# How mutations changed a nanobody's modelled fit to the mical2b CH domain

The starting design was a 123-residue nanobody (VHH) modelled against the calponin-homology (CH) domain of zebrafish [F-actin]-monooxygenase mical2b. It had no well-defined seat on that domain. Every structure and binding outcome discussed here was computed, and none was measured.

Target sequence: EVRPGRLLLWCQNQTQDYRGVNVTDLNTSWRSGLALCALIHRQRPELIDFDSLNEADCAKNNQLAFDVAEREFGIQPVTTGKEMDAERGPDKLIMVLYLSKFYE

Starting nanobody: EVQLVESGGGLVQPGGSLRLSCAASGFTFSRDNIIGWVRRAPGKGEELVARILLLVSWTYYADSVKGRFTISADISKNTAYLQMNSLRVEDTAVYYCARENLSALGPLTYDIWGQGTLVTVSS

Predicted starting complex, target first:
């Protein structure tokens, strides 16, 4: 019941005004990990020190987000921080699957 | 017995069409499943042709088939499909249906494969 366009709009709304975050799609925009961290920070600001993050630390940022989401929200990761930083970037279908778990 | 069974392959002229089916047996497709079609041509490695995420019907296509092939699924029939139009000689291959294994973190892998169905595009 989650449409990709509706999921994208929700993500854009949730990550609005976070530095270094400009969500324009459901794959490439998420490579740096800042968008995932912002999504978590919006829900529970105490879980992530967003101001300390460096957008260049793609694998580290994403792995932090996966670990925090699993611990605090029970959301099982479907990929790794290293895979998010891969040359080809994040897999679009995997991202849609993972992000839909946050929306629900 | 958990398996995927492909059907619909055969001989077709260039420019023709075929629809491949992939029926699941021993398990039911769920919304979290990603089903892919992989082809293997003689003398070449495996090529991922198309993928579909059943949750939202989000799709991926290899550049070589974009605009010509359409992947779909009917969860109520426990079956995925690959509609192949404007077929070319280079599309000749054994086509396999596979379910992506999301229980292992890391590179894309498949945990259930079909036996394959041969598609031959020839005059």
């Amino acid at each position: 019941e989650v449409r990709p366009g509706r999921l994208l709009l929700w993500c854009q709304n949730q990550t609005q005004d976070y530095r270094g975050v400009n969500v324009t799609d459901l794959n490439t925009s998420w490579r740096s990990g800042l968008a995932l961290c912002a999504l978590i920070h919006r829900q529970r600001p105490e879980l992530i020190d967003f101001d300390s993050l460096n957008e260049a630390d793609c694998a580290k940022n994403n792995q932090l987000a996966f670990d925090v989401a699993e611990r605090e929200f029970g959301i099982q990761p479907v990929t790794t921080g290293k895979e998010m930083d891969a040359e080809r970037g994040p897999d679009k279908l995997i991202m849609v699957l993972y992000l839909s778990k946050f929306y629900e | 017995e958990v398996q995927l069974v492909e059907s619909g392959g055969g001989l077709v002229q260039p420019g023709g069409s075929l629809r491949l089916s992939c029926a699941a047996s021993g398990f039911t497709f769920s919304r979290d499943n990603i089903i892919g079609w992989v082809r293997r041509a003689p003398g070449k490695g495996e090529e991922l042709v198309a993928r579909i995420l059943l949750l939202v019907s989000w799709t991926y296509y290899a550049d070589s088939v974009k605009g010509r092939f359409t992947i779909s699924a009917d969860i109520s029939k426990n079956t995925a499909y690959l509609q192949m139009n404007s077929l070319r000689v280079e599309d000749t291959a054994v086509y396999y249906c596979a379910r992506e294994n999301l229980s292992a973190l890391g590179p894309l892998t498949y945990d259930i494969w079909g036996q394959g169905t041969l598609v031959t595009v020839s005059s």

Residues are numbered sequentially along each chain, without an antibody numbering scheme. All mutations were in the nanobody, and each trial was compared with the parent sequence, meaning the best design up to that point.

## Trial 1: V56F

V56F, in CDR2, was inferior by the score. The valine had no steady target contact, and with phenylalanine the nanobody could not be placed reliably. The contacts did not explain the decline, but a larger hydrophobic group here was apparently not enough to anchor this design.

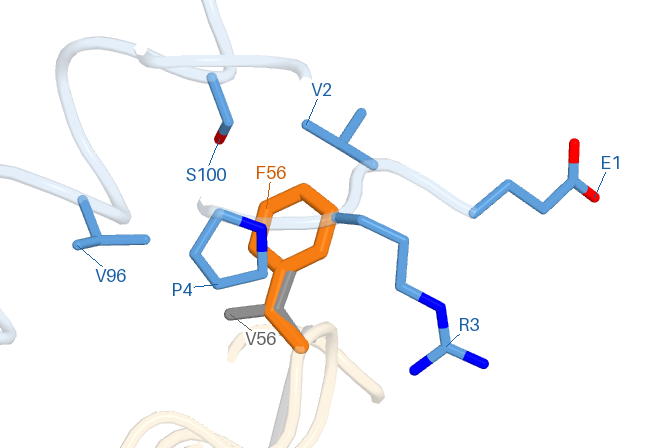
V56F overlaid on the parent pose near target E1, V2, R3, P4, V96 and S100, with the old side chain gray, the new one orange and target residues blue. Each close-up shows one of several predicted models, with close polar atoms joined by dashes; the text counts only contacts that most of the models share.

## Trial 2: G106T

The CDR3 mutation G106T was predicted to strengthen binding and was carried forward. Glycine had made no consistent contact, and threonine only grazed target E83. However, the pose shifted: binder D32 gained a salt bridge with target K101, while binder L102 and L105 settled against target L97 and T79, respectively. Threonine restricts the backbone more than glycine does, so the benefit may have come from shaping the loop.

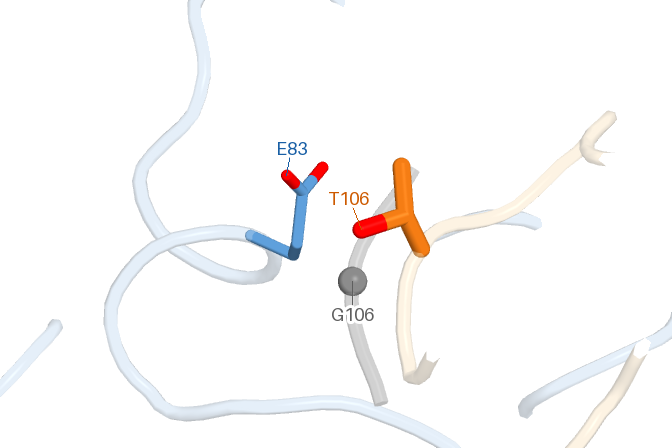
G106T beside target E83.

## Trial 3: N101D

N101D, also in CDR3, was far inferior by the score. The asparagine had no lasting contact with the target, yet the aspartate variant lacked a credible pose. The contacts left this unexplained, though a new negative charge next to binder E100 could have disturbed the loop.

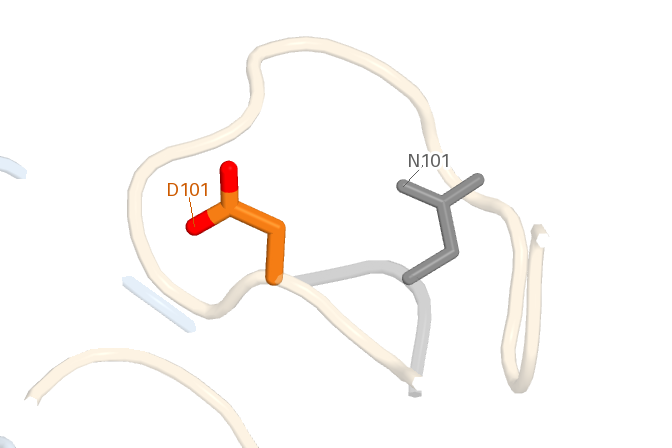
N101D overlaid on the parent pose, with no target residue close enough to draw.

## Trial 4: D32K

Reversing a CDR1 charge with D32K left the score about the same, and the parent sequence stayed. Aspartate had rested against target L97 and paired with target K101, whereas lysine lost the salt bridge and only brushed L97. That ion pair probably contributed little, as often happens when water competes for the charges.

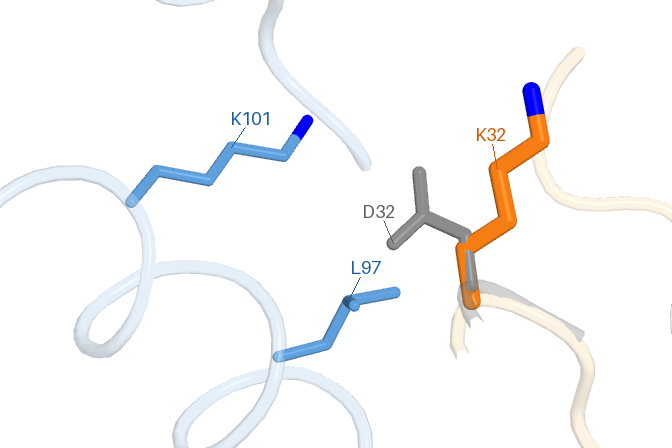
D32K with target L97 and K101.

## Trial 5: L105R

Predicted binding was essentially unchanged by L105R in CDR3, so leucine was retained. Leucine had lain along target V78, T79 and T80, and arginine covered the same loop while adding P77. Its long aliphatic stem may have stood in for leucine, with no evident benefit from the charge.

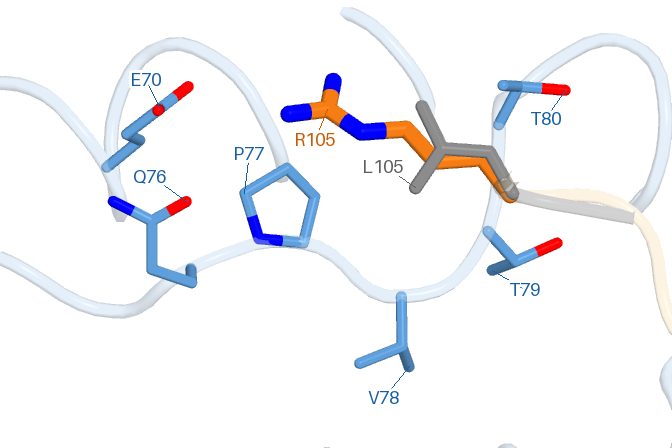
L105R with target E70, Q76 and P77 through T80.

## Trial 6: L105P

At the same position, L105P was predicted to weaken binding. Leucine's packing along target V78 to T80 gave way to an uncertain placement. Proline has less reach than leucine or arginine and also constrains the backbone, and either property could have spoiled the fit.

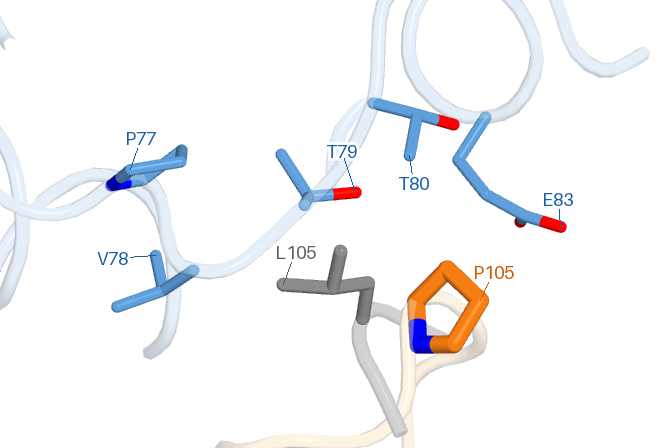
L105P with target P77 through T80 and E83.

## Trial 7: E100S

By the score, E100S in CDR3 was greatly inferior to the parent sequence. Glutamate had only just reached target I94, but the serine variant had no dependable pose. So marginal a contact hardly explained the loss, and the glutamate may instead have supported the nanobody's own loop structure.

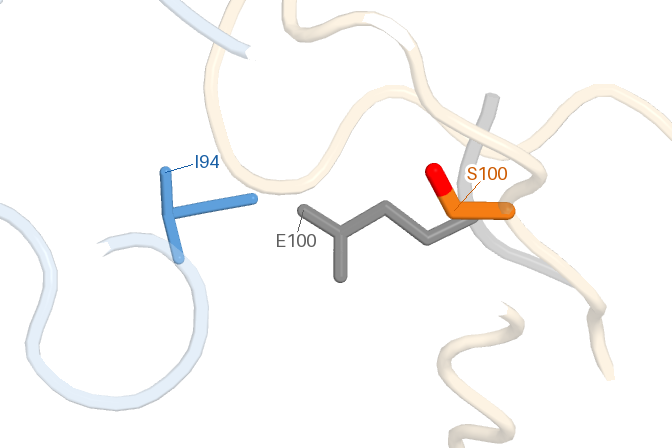
E100S overlaid on the parent pose near target I94.

## Trial 8: W58Y

W58Y, in CDR2, was superior by the score and entered the parent sequence. Tryptophan had contacted target P4, L26, K92, L93 and V96, and tyrosine kept all but L26. The smaller, more polar ring may have fitted more comfortably beside the target helix bearing L93 and V96, although the contacts alone did not show why.

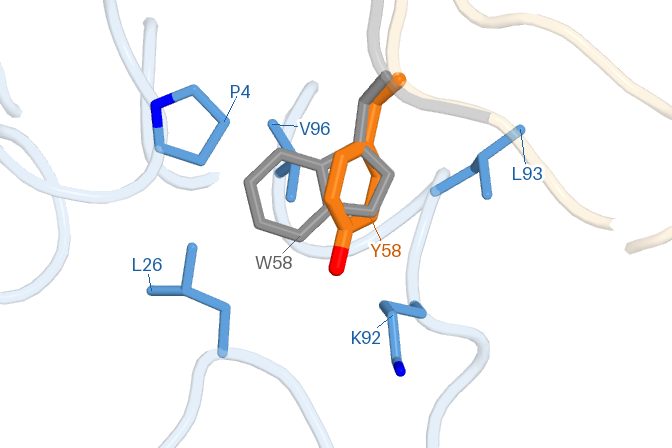
W58Y among target P4, L26, K92, L93 and V96.

## Trial 9: A104G and T106G

Together, A104G and T106G were predicted to weaken binding sharply. Binder A104 had held no steady contact and T106 had only skimmed target E83, yet no reliable pose emerged after the change. Two glycines could have made CDR3 too flexible. That reading agreed with trial 2, which T106G reversed, but the share due to A104G was unknown.

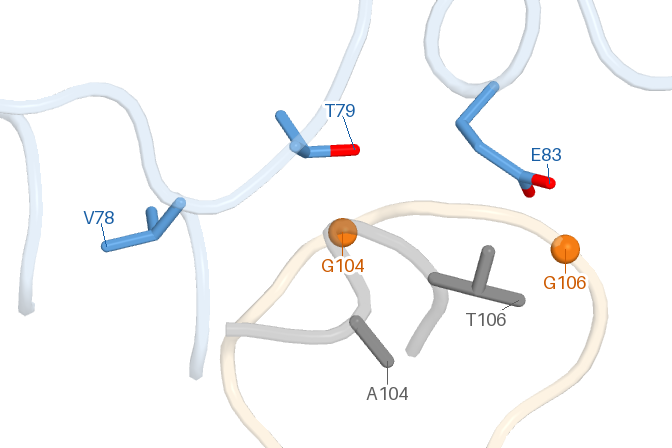
A104G and T106G overlaid on the parent pose near target V78, T79 and E83.

## Trial 10: I34G and I52Y

Pairing I34G in CDR1 with I52Y in CDR2 gave a design far inferior by the score. Binder I34 had packed against target L93, which binder I52 touched lightly, and the variant could not be docked with confidence. Glycine may have removed hydrophobic support, or tyrosine may have crowded its neighbors. The trial did not separate these possibilities.

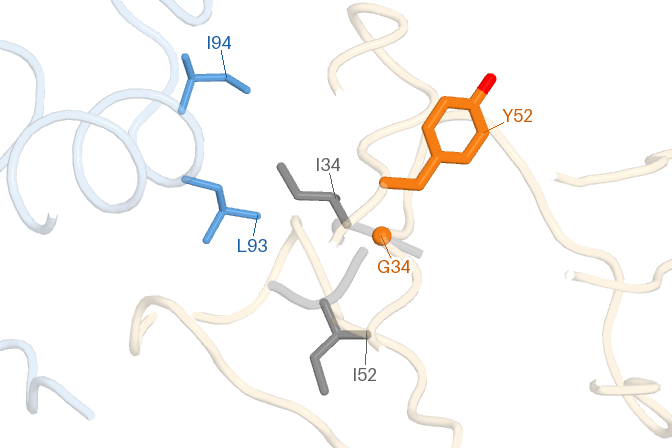
I34G and I52Y with target L93 and I94.

## Trial 11: L53Y, T59G and L102W

The combination of L53Y and T59G in CDR2 with L102W in CDR3 was predicted to weaken binding greatly. Binder L53 had covered target L93, V96 and L97, with binder T59 at the edge of L93 and binder L102 against L97. The variant found no convincing placement. Two bulky rings might have overfilled the space along this helix, but no single mutation could be blamed.

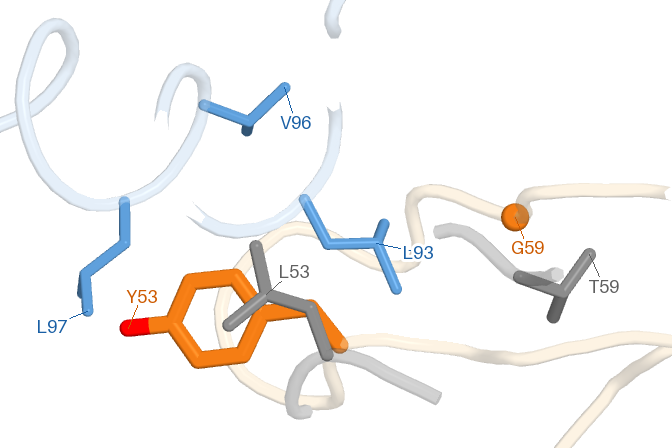
L53Y and T59G with target L93, V96 and L97.

## Trial 12: V56Y and Y58D

V56Y with Y58D was predicted to strengthen binding, and both CDR2 mutations were kept. Valine at 56 had by now come to rest on target V2 and P4, whereas tyrosine spanned target P4, V96 and S100. At 58, aspartate retained only target L93 from the earlier patch of P4, K92, L93 and V96.

In effect, the aromatic cover over target P4 and V96 moved from binder position 58 to 56, so the mutations may have worked together. Phenylalanine at 56 had been unfavorable in trial 1, but it lacked the hydroxyl and was tried alongside binder W58 and G106.

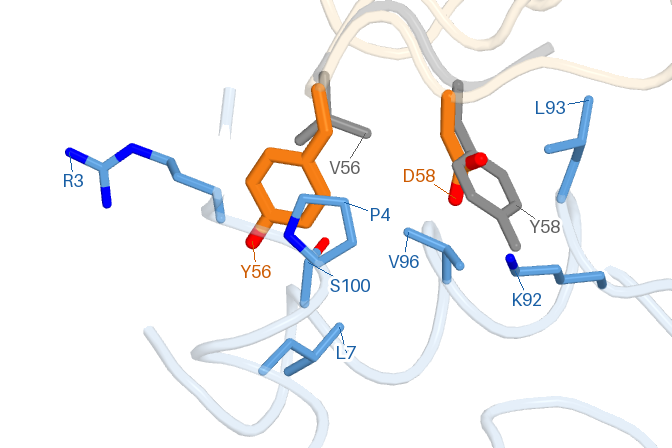
V56Y and Y58D with target R3, P4, L7, K92, L93, V96 and S100.

## Trial 13: L55I and Y56R

The CDR2 pair L55I and Y56R proved far inferior by the score. Binder L55 had made only glancing contact with target L97 and S100, while binder Y56 had packed against target P4, V96 and S100. The new pose was unreliable. Replacing a ring with a charge on this largely nonpolar patch was a plausible cause, though it was not tested alone.

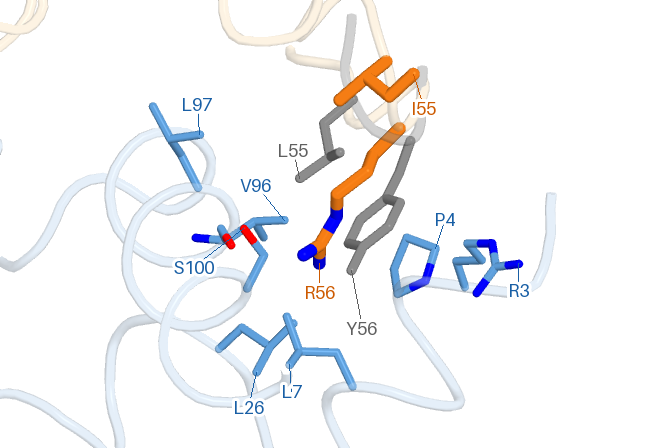
L55I and Y56R overlaid on the parent pose near target P4, V96, L97 and S100.

## Trial 14: P107N

In CDR3, P107N was predicted to weaken binding severely. Proline had nestled against target E83, D91 and I94, and with asparagine the complex had no well-supported arrangement. The ring likely supplied both a compact packing surface and a fixed backbone turn, which a flexible polar residue would struggle to replace.

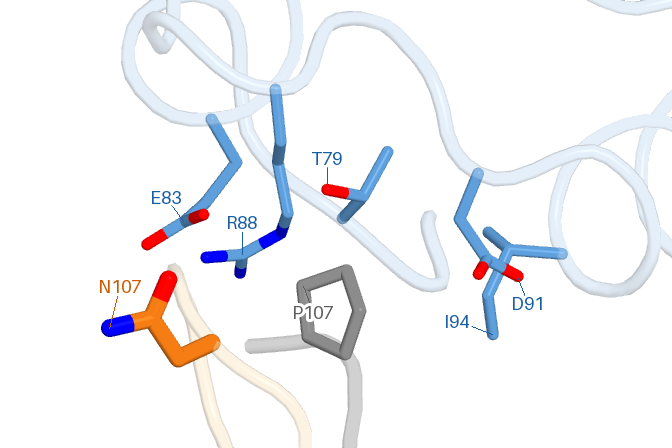
P107N overlaid on the parent pose near target T79, E83, R88, D91 and I94.

## Trial 15: L53G, L55I and T106K

Combining L53G and L55I in CDR2 with T106K in CDR3 was superior by the score, and all three joined the parent sequence. Position 53 gave up its packing on target L93, V96 and L97, keeping only a faint touch on L93. Isoleucine at 55 packed against target L97, which leucine had merely grazed. Lysine at 106 lay against target E83, as threonine had by this stage. Elsewhere, binder D58 moved from target L93 to V96, and binder L105 gained target P77.

Removing bulk at 53 may have let CDR2 resettle on the helix. Lysine's charge could also have suited target E83, although no salt bridge was seen. The gain could only be credited to the set.

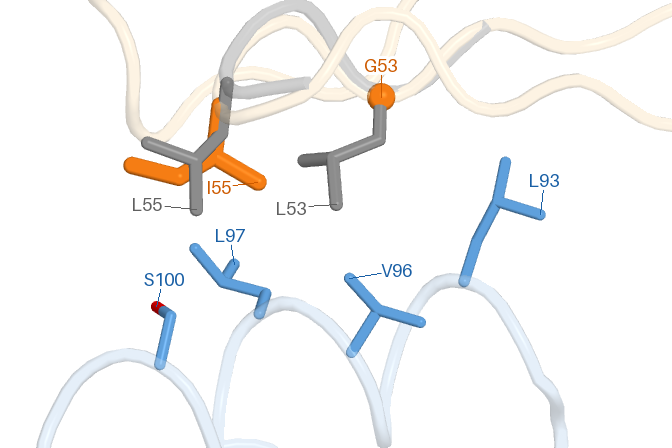
L53G and L55I with target L93, V96, L97 and S100.

## Trial 16: Y56L, D58Y and L105G

Y56L, D58Y and L105G were jointly predicted to weaken binding by a wide margin. Binder Y56 had engaged target R3, P4, L7, V96 and S100, binder D58 had met V96, and binder L105 had lined target P77 through T80. The variant could not be positioned reliably, perhaps because CDR2 and CDR3 packing were disrupted at once.

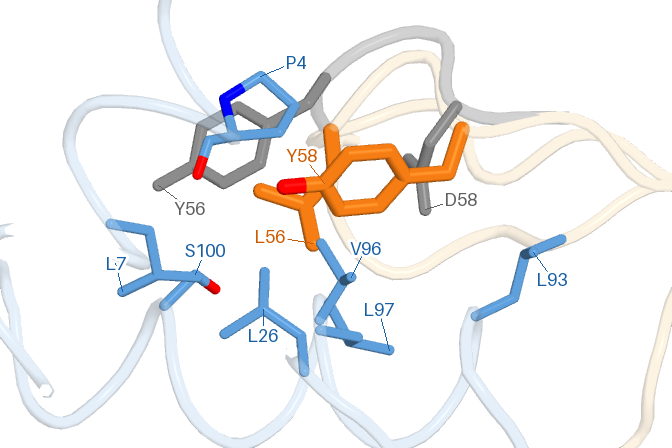
Y56L and D58Y overlaid on the parent pose near target P4, L7, L93, V96 and S100.

## The best design and what the predictions favor

The design from trial 15 was the best overall. It was far superior to the start by the score and had a confidently predicted interface. Its net mutations were L53G, L55I, V56Y, W58D and G106K.

Final nanobody: EVQLVESGGGLVQPGGSLRLSCAASGFTFSRDNIIGWVRRAPGKGEELVARIGLIYSDTYYADSVKGRFTISADISKNTAYLQMNSLRVEDTAVYYCARENLSALKPLTYDIWGQGTLVTVSS

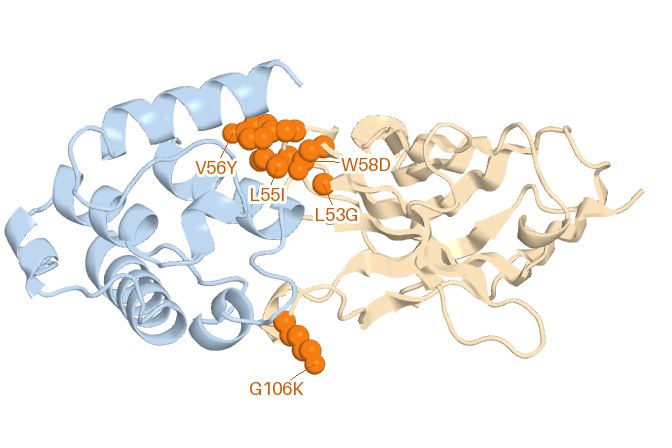
The final complex, with the target pale blue, the binder pale orange and side chains that differ from the start as orange spheres.

The predictions favored a binder that covered the hydrophobic helix face formed by target L93, V96 and L97. Aliphatic side chains did much of this, with binder I34 on L93 and binder I55 and L102 on L97. Tyrosine at binder position 56 linked that helix to the target's N-terminal segment, with the smaller D58 alongside on target V96. Salt bridges joined binder R51 to target D91 and binder D32 to target K101, though the first was never varied and the second appeared dispensable.

In CDR3, the models favored a long side chain at 105, leucine or arginine, along the target's P77 to T80 loop. They preferred threonine or lysine to glycine at 106, beside target E83, and proline at 107 against target E83, D91 and I94.

The predictions argued against proline at binder position 105, asparagine at 107, and the combinations that removed Y56, stripped I34 or put large rings at 53 and 102. They also favored keeping binder E100 and N101, which had little direct contact with the target when tested but whose substitutions were very costly.